Side-chain replacements in an antibody Fv against a plasmid stabilization system protein

The target, a plasmid stabilization system protein from Pseudomonadota: MPRIIITEGATQGLERCRLFLAEKSPLAAARAARAIAQQFELLETEPEIGRPWEEFPQLRELLIPFGDSGFVALYRYEPNDNALYVLAFRHQKEAGY

The starting Fv: VH: EVQLVQSGAEVKKPGSSVKVSCKASGGNFNDYVYSWVRQAPGQGLEWMGVILPNLDMTNYAQKFQGRVTITADESTSTAYMELSSLRSEDTAVYYCARRALPVDLYDSWGQGTLVTVSS VL: NFMLTQPHSVSESPGKTVTISCTRSSGSIGDSSVQWYQQRPGSAPTTVIYEDSKRPSGVPDRFSGSIDSSSNSASLTISGLKTEDEADYYCQSFDRSLVQNVFGGGTKLTVL

A model of the two together, with the target as the first chain:
């Protein structure tokens, strides 16, 4: 099972999403953090579950459902390194990472 | 803001190569992908390929596979497109364009570089 | 692989509405998102619609995009036409089998 490595780009996206949700509901932010963690744990067992990115199909997007919407994680699975790198993170309603 | 500034027009002979540069300002160079699109006189847009500089990943349109090389230099925030074995049909304006991952929005286009291949 | 077919030209009067079609020749139009670009004479393209129907910042809401799966096409609709809208318009989508972007042939919009 690959190690899940959160890059600086993904860390910034995660924090942006946390702050946005915490402003509206600290309980919603806590629930979102749990949903995200559960989905990242699924990547350990199913690293190819995300949808391949069009121009670079080695990159994949993981949709993380939450409430009426969700989050998107961009990641790359490196089986030779036994690692999975989360490269970017956003709320589904955001434009860009 | 975001700007892509391309190198100047070039006149080339058939069989030679051309290398066009695209210097980016605004944002972190590694947070974007850079695409190359060309347009022959009076014709439409034609996608050539793309680079993700952060991971040094490239993909090329099948038509240009073997003739095109797209590179990037992070230290100068510059993407490059090199087209070899030039023919008169390669006469076109060559554009670079930039988009943030993973959105399908090109937020900036270069001004274009005219490459003329004299027969 | 597939082609995206657009009308060669369309025209309409200022203040009116025009729709530019983009028909996918094989596979489903819904398999990948559709972008629309505006290119004024002598200028680089700019994005007016991305991800089927979204507008970049600065693009007026009189520009709209839509998908019609029954005709296997995308459409760009411009309401309240202005003379400054006179340009070439290109649709673009992605071919998953070739791993490459595909542009439509382009449509010249004339505002009379």
């Amino acid at each position: 099972m690959p190690r899940i490595i959160i890059t600086e780009g993904a860390t910034q996206g995660l924090e942006r999403c946390r702050l946005f949700l915490a402003e509206k509901s600290p309980l919603a932010a806590a629930r979102a953090a749990r949903a995200i963690a559960q989905q990242f744990e699924l990547l350990e067992t199913e690293p190819e579950i995300g949808r391949p990115w069009e121009e670079f199909p080695q990159l994949r997007e993981l949709l993380i459902p939450f409430g009426d919407s969700g989050f998107v994680a961009l990641y790359r699975y490196e089986p030779n390194d036994n690692a999975l790198y989360v490269l970017a993170f956003r709320h589904q309603k955001e434009a860009g990472y | 803001e975001v700007q892509l500034v391309q190198s100047g027009a070039e006149v080339k002979k058939p069989g030679s190569s051309v290398k066009v540069s695209c210097k980016a300002s605004g944002g972190n160079f590694n947070d974007y992908v850079y695409s190359w699109v060309r347009q022959a006189p009076g014709q439409g847009l034609e996608w050539m390929g793309v680079i993700l500089p952060n991971l040094d990943m490239t993909n090329y349109a099948q038509k240009f596979q073997g003739r095109v090389t797209i590179t990037a230099d992070e230290s100068t925030s510059t993407a490059y497109m090199e087209l070899s074995s030039l023919r008169s049909e390669d006469t076109a304006v060559y554009y670079c364009a930039r988009r943030a991952l993973p959105v399908d929005l090109y937020d900036s286009w270069g001004q274009g570089t005219l490459v003329t291949v004299s027969s | 692989n597939f082609m995206l077919t657009q009308p060669h030209s369309v025209s309409e009067s200022p203040g009116k509405t025009v729709t530019i079609s983009c028909t996918r020749s094989s596979g489903s139009i819904g398999d990948s998102s559709v972008q629309w670009y505006q290119q004024r004479p002598g200028s680089a393209p700019t994005t007016v619609i991305y991800e089927d129907s979204k507008r970049p910042s600065g693009v007026p809401d009189r520009f709209s995009g839509s998908i019609d799966s029954s005709s296997n096409s995308a459409s760009l609709t411009i309401s309240g036409l202005k003379t400054e809208d006179e340009a070439d318009y290109y649709c673009q989508s992605f071919d998953r089998s070739l791993v490459q972007n595909v542009f439509g042939g382009g449509t010249k919009l004339t505002v009379l």

The site combined a target loop bearing aromatic W53 and F56 and acidic E54 and E55, a hydrophobic strand surface at L74, L87 and A88, and a stretch from R90 to the terminal Y97. The starting heavy chain made the hydrophobic contacts, while both chains engaged the acidic pair. Numbering is sequential along each chain, not by an antibody scheme. All structures and effects on binding came from a model's assessment of the interface, not from measurement.

1. Heavy-chain D31W and L55F together were predicted to bind more tightly than the start. The aspartate had made no steady contact, whereas the tryptophan lay against target L74, A88 and Y97. The phenylalanine kept the leucine's contact with target L87 and added L74. Larger aromatic groups probably covered this hydrophobic surface better, though their contributions could not be separated. This became the working design.

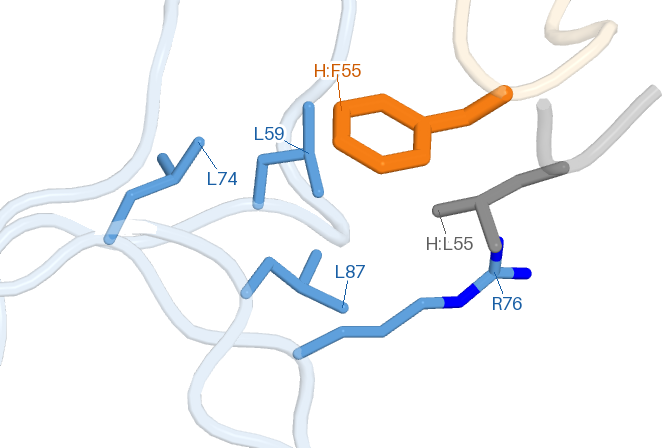
Heavy-chain L55F, with the old side chain in gray, the new one in orange and target L59, L74, R76 and L87 in blue. In every panel, a dashed line is a polar contact in that particular model; the discussion ignores those that don't recur across predictions.

2. Combining heavy-chain N59S with light-chain D31S, S32R and F94Y gave a variant predicted to bind more weakly than the working design. The new arginine formed a salt bridge with target E54, and the tyrosine hydrogen-bonded to that residue's backbone. However, light-chain R96 lost its own bridge, and the shorter heavy-chain S59 lost the bond to the target E55 backbone. The gains apparently did not cover the losses.

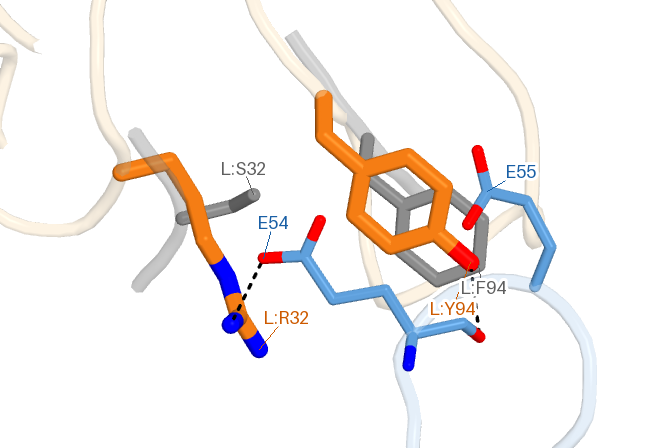
Light-chain F94Y and S32R beside target E54 and E55.

3. With heavy-chain W31D, L52W, F55W and T58V, the Fv was predicted to bind more weakly. Heavy-chain W52 reached target L59, L74 and L87 as well as F56, but the pose shifted and heavy-chain W55 exchanged target L74 for T7. Restoring the aspartate also removed all packing by heavy-chain position 31, a plausible cost.

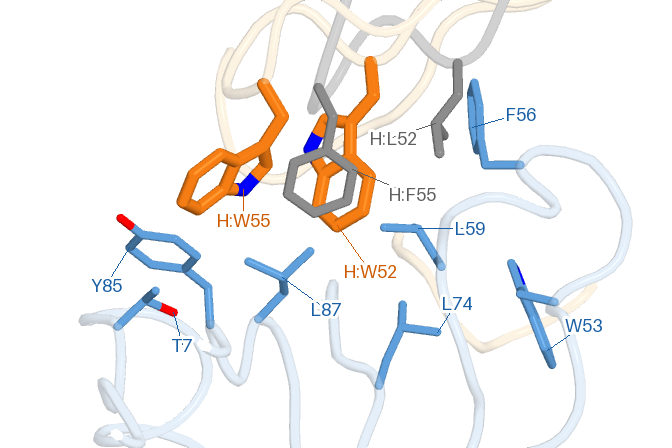
Heavy-chain F55W and L52W among target T7, F56, L59, L74 and L87.

4. A variant carrying heavy-chain L52N and Y106N plus light-chain S32G and R96S was predicted to bind more weakly. The light-chain replacements removed a hydrogen bond and a salt bridge to target E54, which new bonds from light-chain S33 seemingly did not offset. Heavy-chain N52 still met target F56, but offered a polar amide to a nonpolar ring.

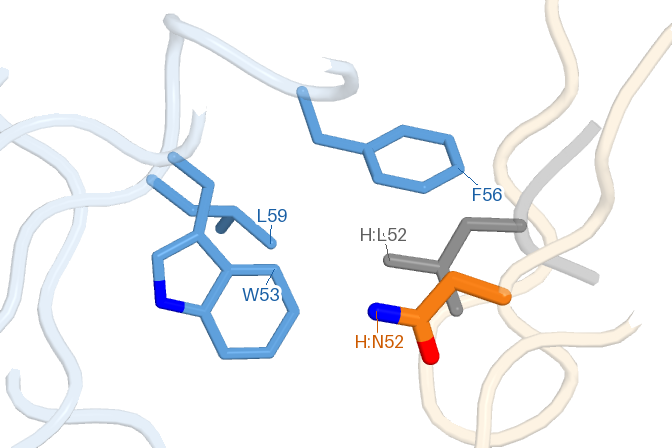
Heavy-chain L52N near target W53, F56 and L59.

5. Heavy-chain L101D alone was predicted to bind more weakly. The leucine had rested on target W53; the aspartate instead formed a salt bridge with target R90 while sitting close to acidic E61. Repulsion there, along with fewer light-chain contacts to target E54, may have outweighed the bridge in this setting.

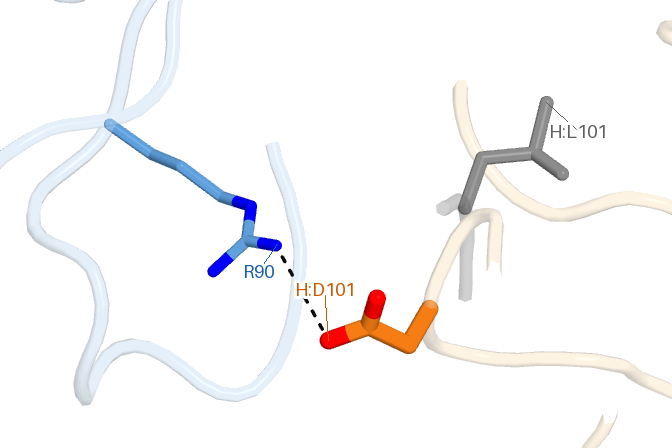
Heavy-chain L101D and target R90, with the old binder overlaid on the new pose.

6. The single replacement light-chain S32E weakened predicted binding. Serine had hydrogen-bonded to target E54, whereas glutamate put a second negative charge beside it, and the salt bridge from light-chain R96 disappeared. Charge repulsion was the simplest reading.

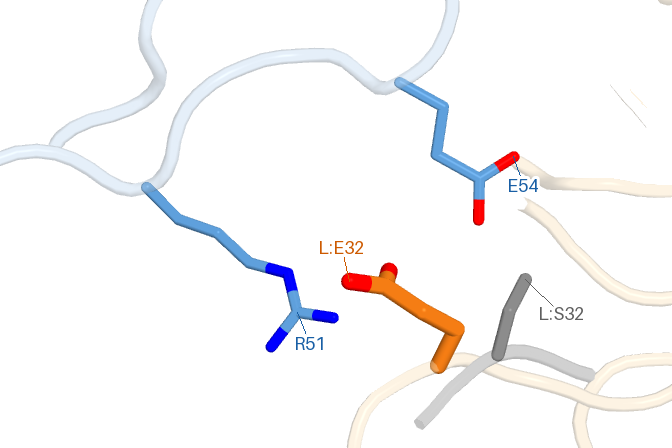
Light-chain S32E with target R51 and E54.

7. Paired together, heavy-chain L101N and light-chain F94Y were predicted to bind more weakly. Both kept their packing partners, and the tyrosine added a hydrogen bond to the target E55 backbone. The cost may have arisen elsewhere, since heavy-chain F55 left target L74 and light-chain S32 and R96 each lost a contact with target E54.

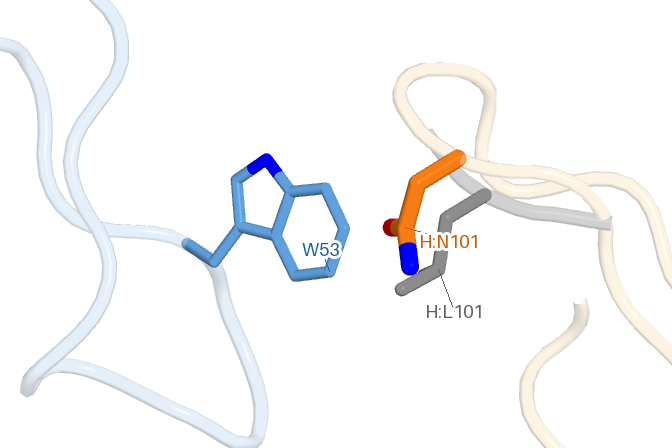
Heavy-chain L101N next to target W53.

8. Heavy-chain F55V with T58M was predicted to bind more weakly. Valine still reached target L87 but not L74, which heavy-chain W31 also lost. The methionine only grazed target F56, as the threonine had, so reduced coverage of the hydrophobic strands seemed the likelier cause.

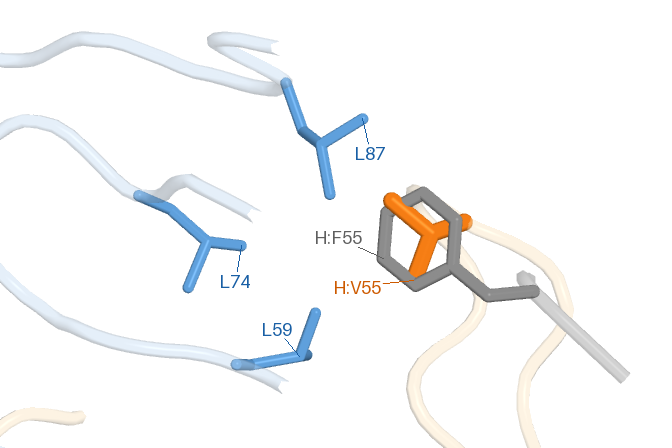
Heavy-chain F55V by target L59, L74 and L87.

9. Light-chain F94L and N101Q produced an Fv predicted to bind far more weakly. Leucine touched target E54 but no longer E55, while glutamine preserved the hydrogen bond to E55. Light-chain S32 also lost its bond to target E54. These modest changes did not fully explain so large a drop.

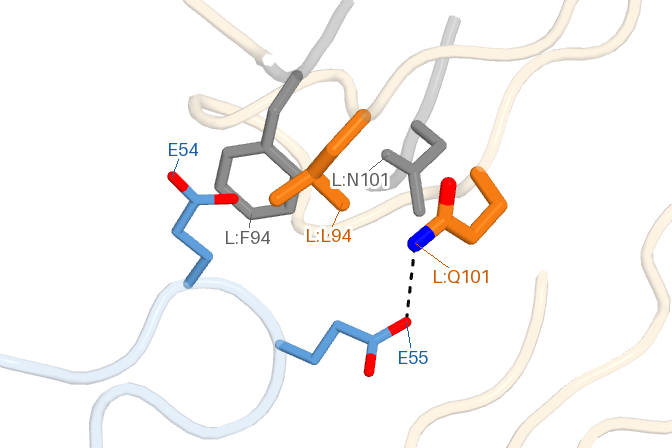
Light-chain F94L and N101Q alongside target E54 and E55.

10. After heavy-chain V33I and L101F and light-chain F94L and R96N, predicted binding was much weaker. The larger heavy-chain residues added packing, isoleucine on target W53 and phenylalanine on E61. The light chain, however, gave up its salt bridge to target E54 and ring packing on E55, suggesting that extra bulk could not make up for a looser hold on the acidic pair.

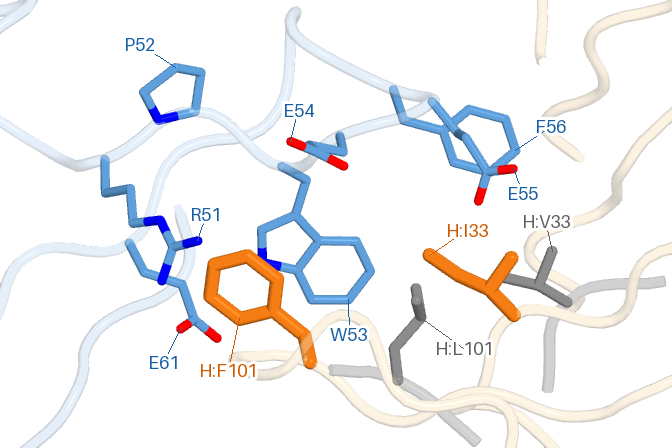
Heavy-chain L101F and V33I with target W53, F56, E61 and neighbouring residues.

11. Heavy-chain L52H together with light-chain D31E, F94Y and R96I was predicted to bind far more weakly. The model could not place this Fv reliably, leaving no new contacts to interpret. Removing the arginine that had paired with target E54 may have contributed.

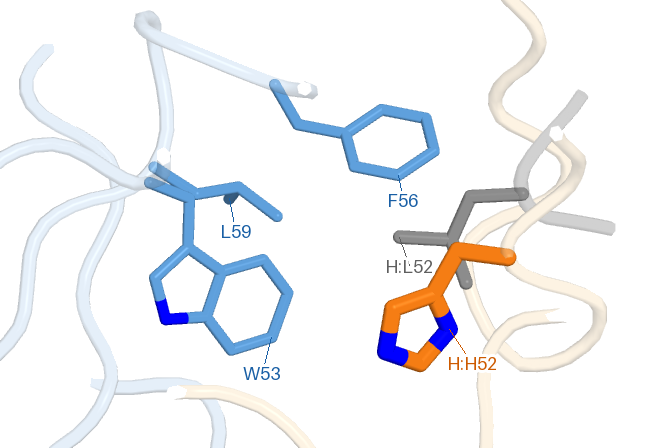
Heavy-chain L52H with target W53, F56 and L59.

12. Heavy-chain R99K, L101V, P102R and D104N, all in CDR-H3, were predicted to bind more tightly. Lysine kept the salt bridge to target E55, and valine stayed against W53. The proline had no steady contact in the working design, whereas arginine bonded to the target A95 backbone and lay against R90 despite their like charges. Asparagine removed a negative charge beside target E54. Added reach and reduced repulsion may both have helped, and all four replacements were carried forward.

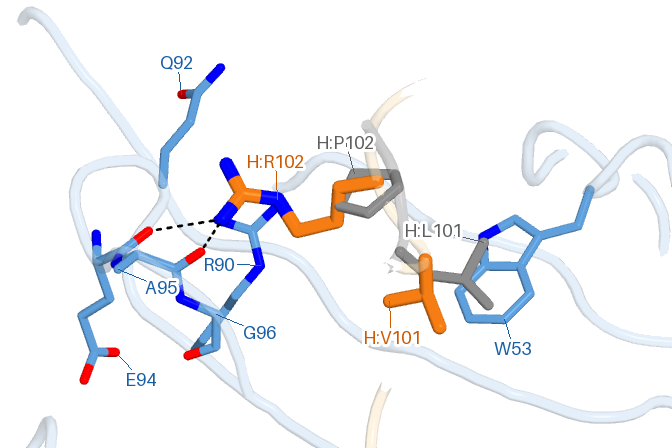
Heavy-chain P102R and L101V near target W53, R90 and A95.

13. With heavy-chain F55G, N59Y and N104H and light-chain S32G, the variant was predicted to bind much more weakly than the new working design. No trustworthy pose emerged, so the cause stayed uncertain. The replaced side chains had supplied packing on target L74 and L87 and hydrogen bonds to E54 and the E55 backbone.

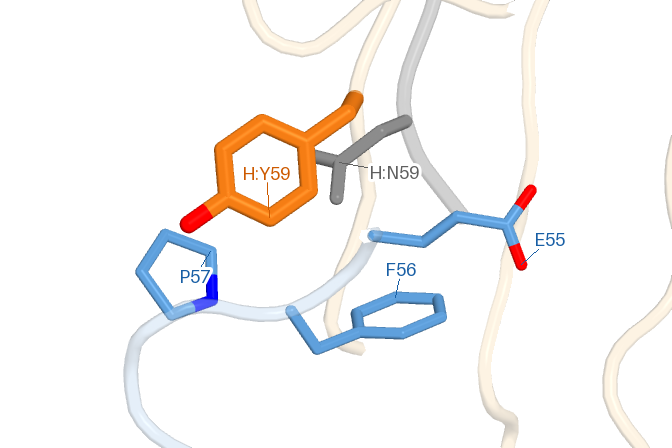
Heavy-chain N59Y with target E55, F56 and P57.

14. Heavy-chain L52Y, T58Y and R102Y plus light-chain R96Y were predicted to bind more weakly. All but heavy-chain Y58 gained packing partners, and the bond to the target A95 backbone survived. Yet the light-chain salt bridge to target E54 vanished, and heavy-chain W31 came away from target L74 and A88. Those contacts may have mattered more than the added aromatic surface.

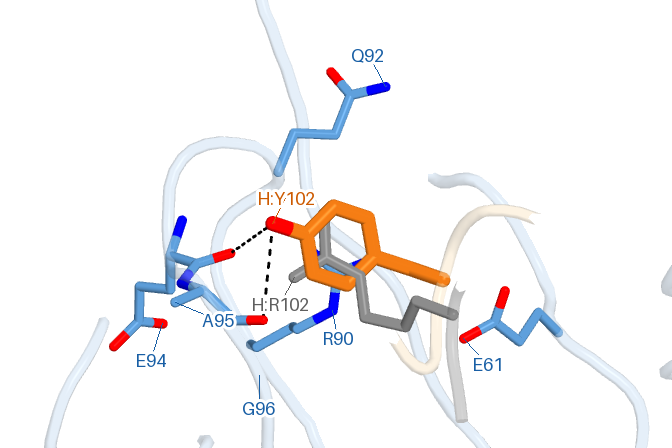
Heavy-chain R102Y beside target R90, A95 and G96.

15. Heavy-chain V101D on its own was predicted to bind more tightly and was kept. As in variant 5, aspartate traded packing on target W53 for a salt bridge with R90, but now without sitting close to E61. Heavy-chain K99 gained a bridge to target E54, heavy-chain V33 met target W53, and heavy-chain N28 bonded to the target A95 backbone, although some light-chain contacts lapsed. The altered CDR-H3 probably accommodated the charge better.

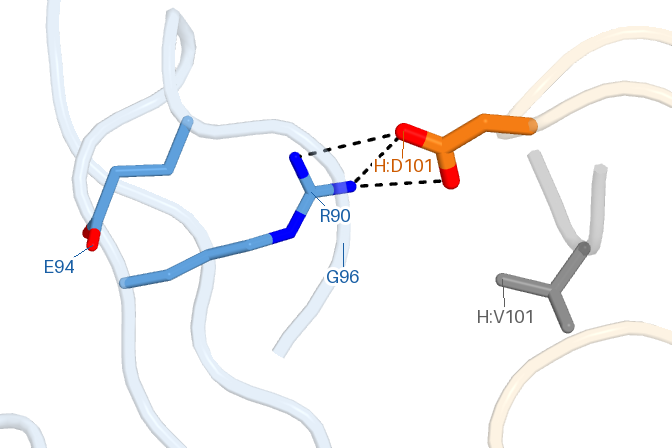
Heavy-chain V101D with target R90, E94 and G96, the old binder overlaid on the new pose.

Variant 15 was the best overall, with a confidently modelled interface, and was predicted to bind far more tightly than the start. It carried heavy-chain D31W, L55F, R99K, L101D, P102R and D104N, with the light chain unchanged.

Its sequence: VH: EVQLVQSGAEVKKPGSSVKVSCKASGGNFNWYVYSWVRQAPGQGLEWMGVILPNFDMTNYAQKFQGRVTITADESTSTAYMELSSLRSEDTAVYYCARKADRVNLYDSWGQGTLVTVSS VL: NFMLTQPHSVSESPGKTVTISCTRSSGSIGDSSVQWYQQRPGSAPTTVIYEDSKRPSGVPDRFSGSIDSSSNSASLTISGLKTEDEADYYCQSFDRSLVQNVFGGGTKLTVL

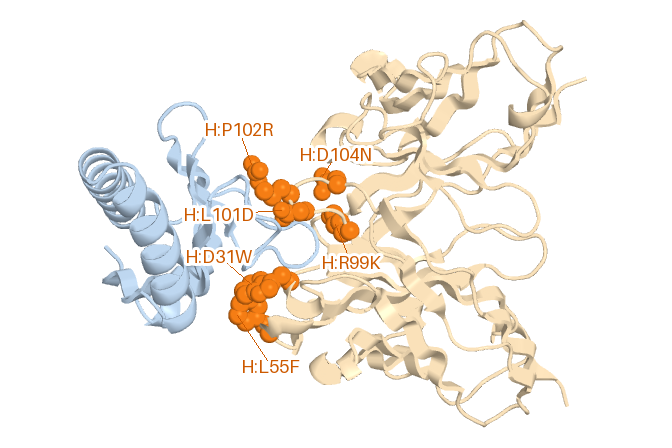
The final complex, with the target in pale blue, the binder in pale orange and side chains differing from the start as orange spheres.

The predictions favored aromatic heavy-chain W31 and F55 over the target's L74, L87 and A88 surface, with hydrophobic heavy-chain V33, V50, L52 and M57 around target F56. The target's E54 and E55 were best served by positive charges at heavy-chain K99 and light-chain R96, hydrogen bonds from heavy-chain N59 and Y106 and light-chain N101, and the ring of light-chain F94. Near target R90, they favored a long heavy-chain R102 and an acidic heavy-chain D101, the latter only after the other CDR-H3 replacements.

They disfavored acidic side chains close to target E54 or E61. Variants that shrank heavy-chain F55 or replaced heavy-chain L52 or N59 or light-chain F94 or R96 also consistently lost predicted affinity, though always alongside other replacements. Extra bulk was not favored when it came at the expense of the hydrophobic strands or the acidic pair.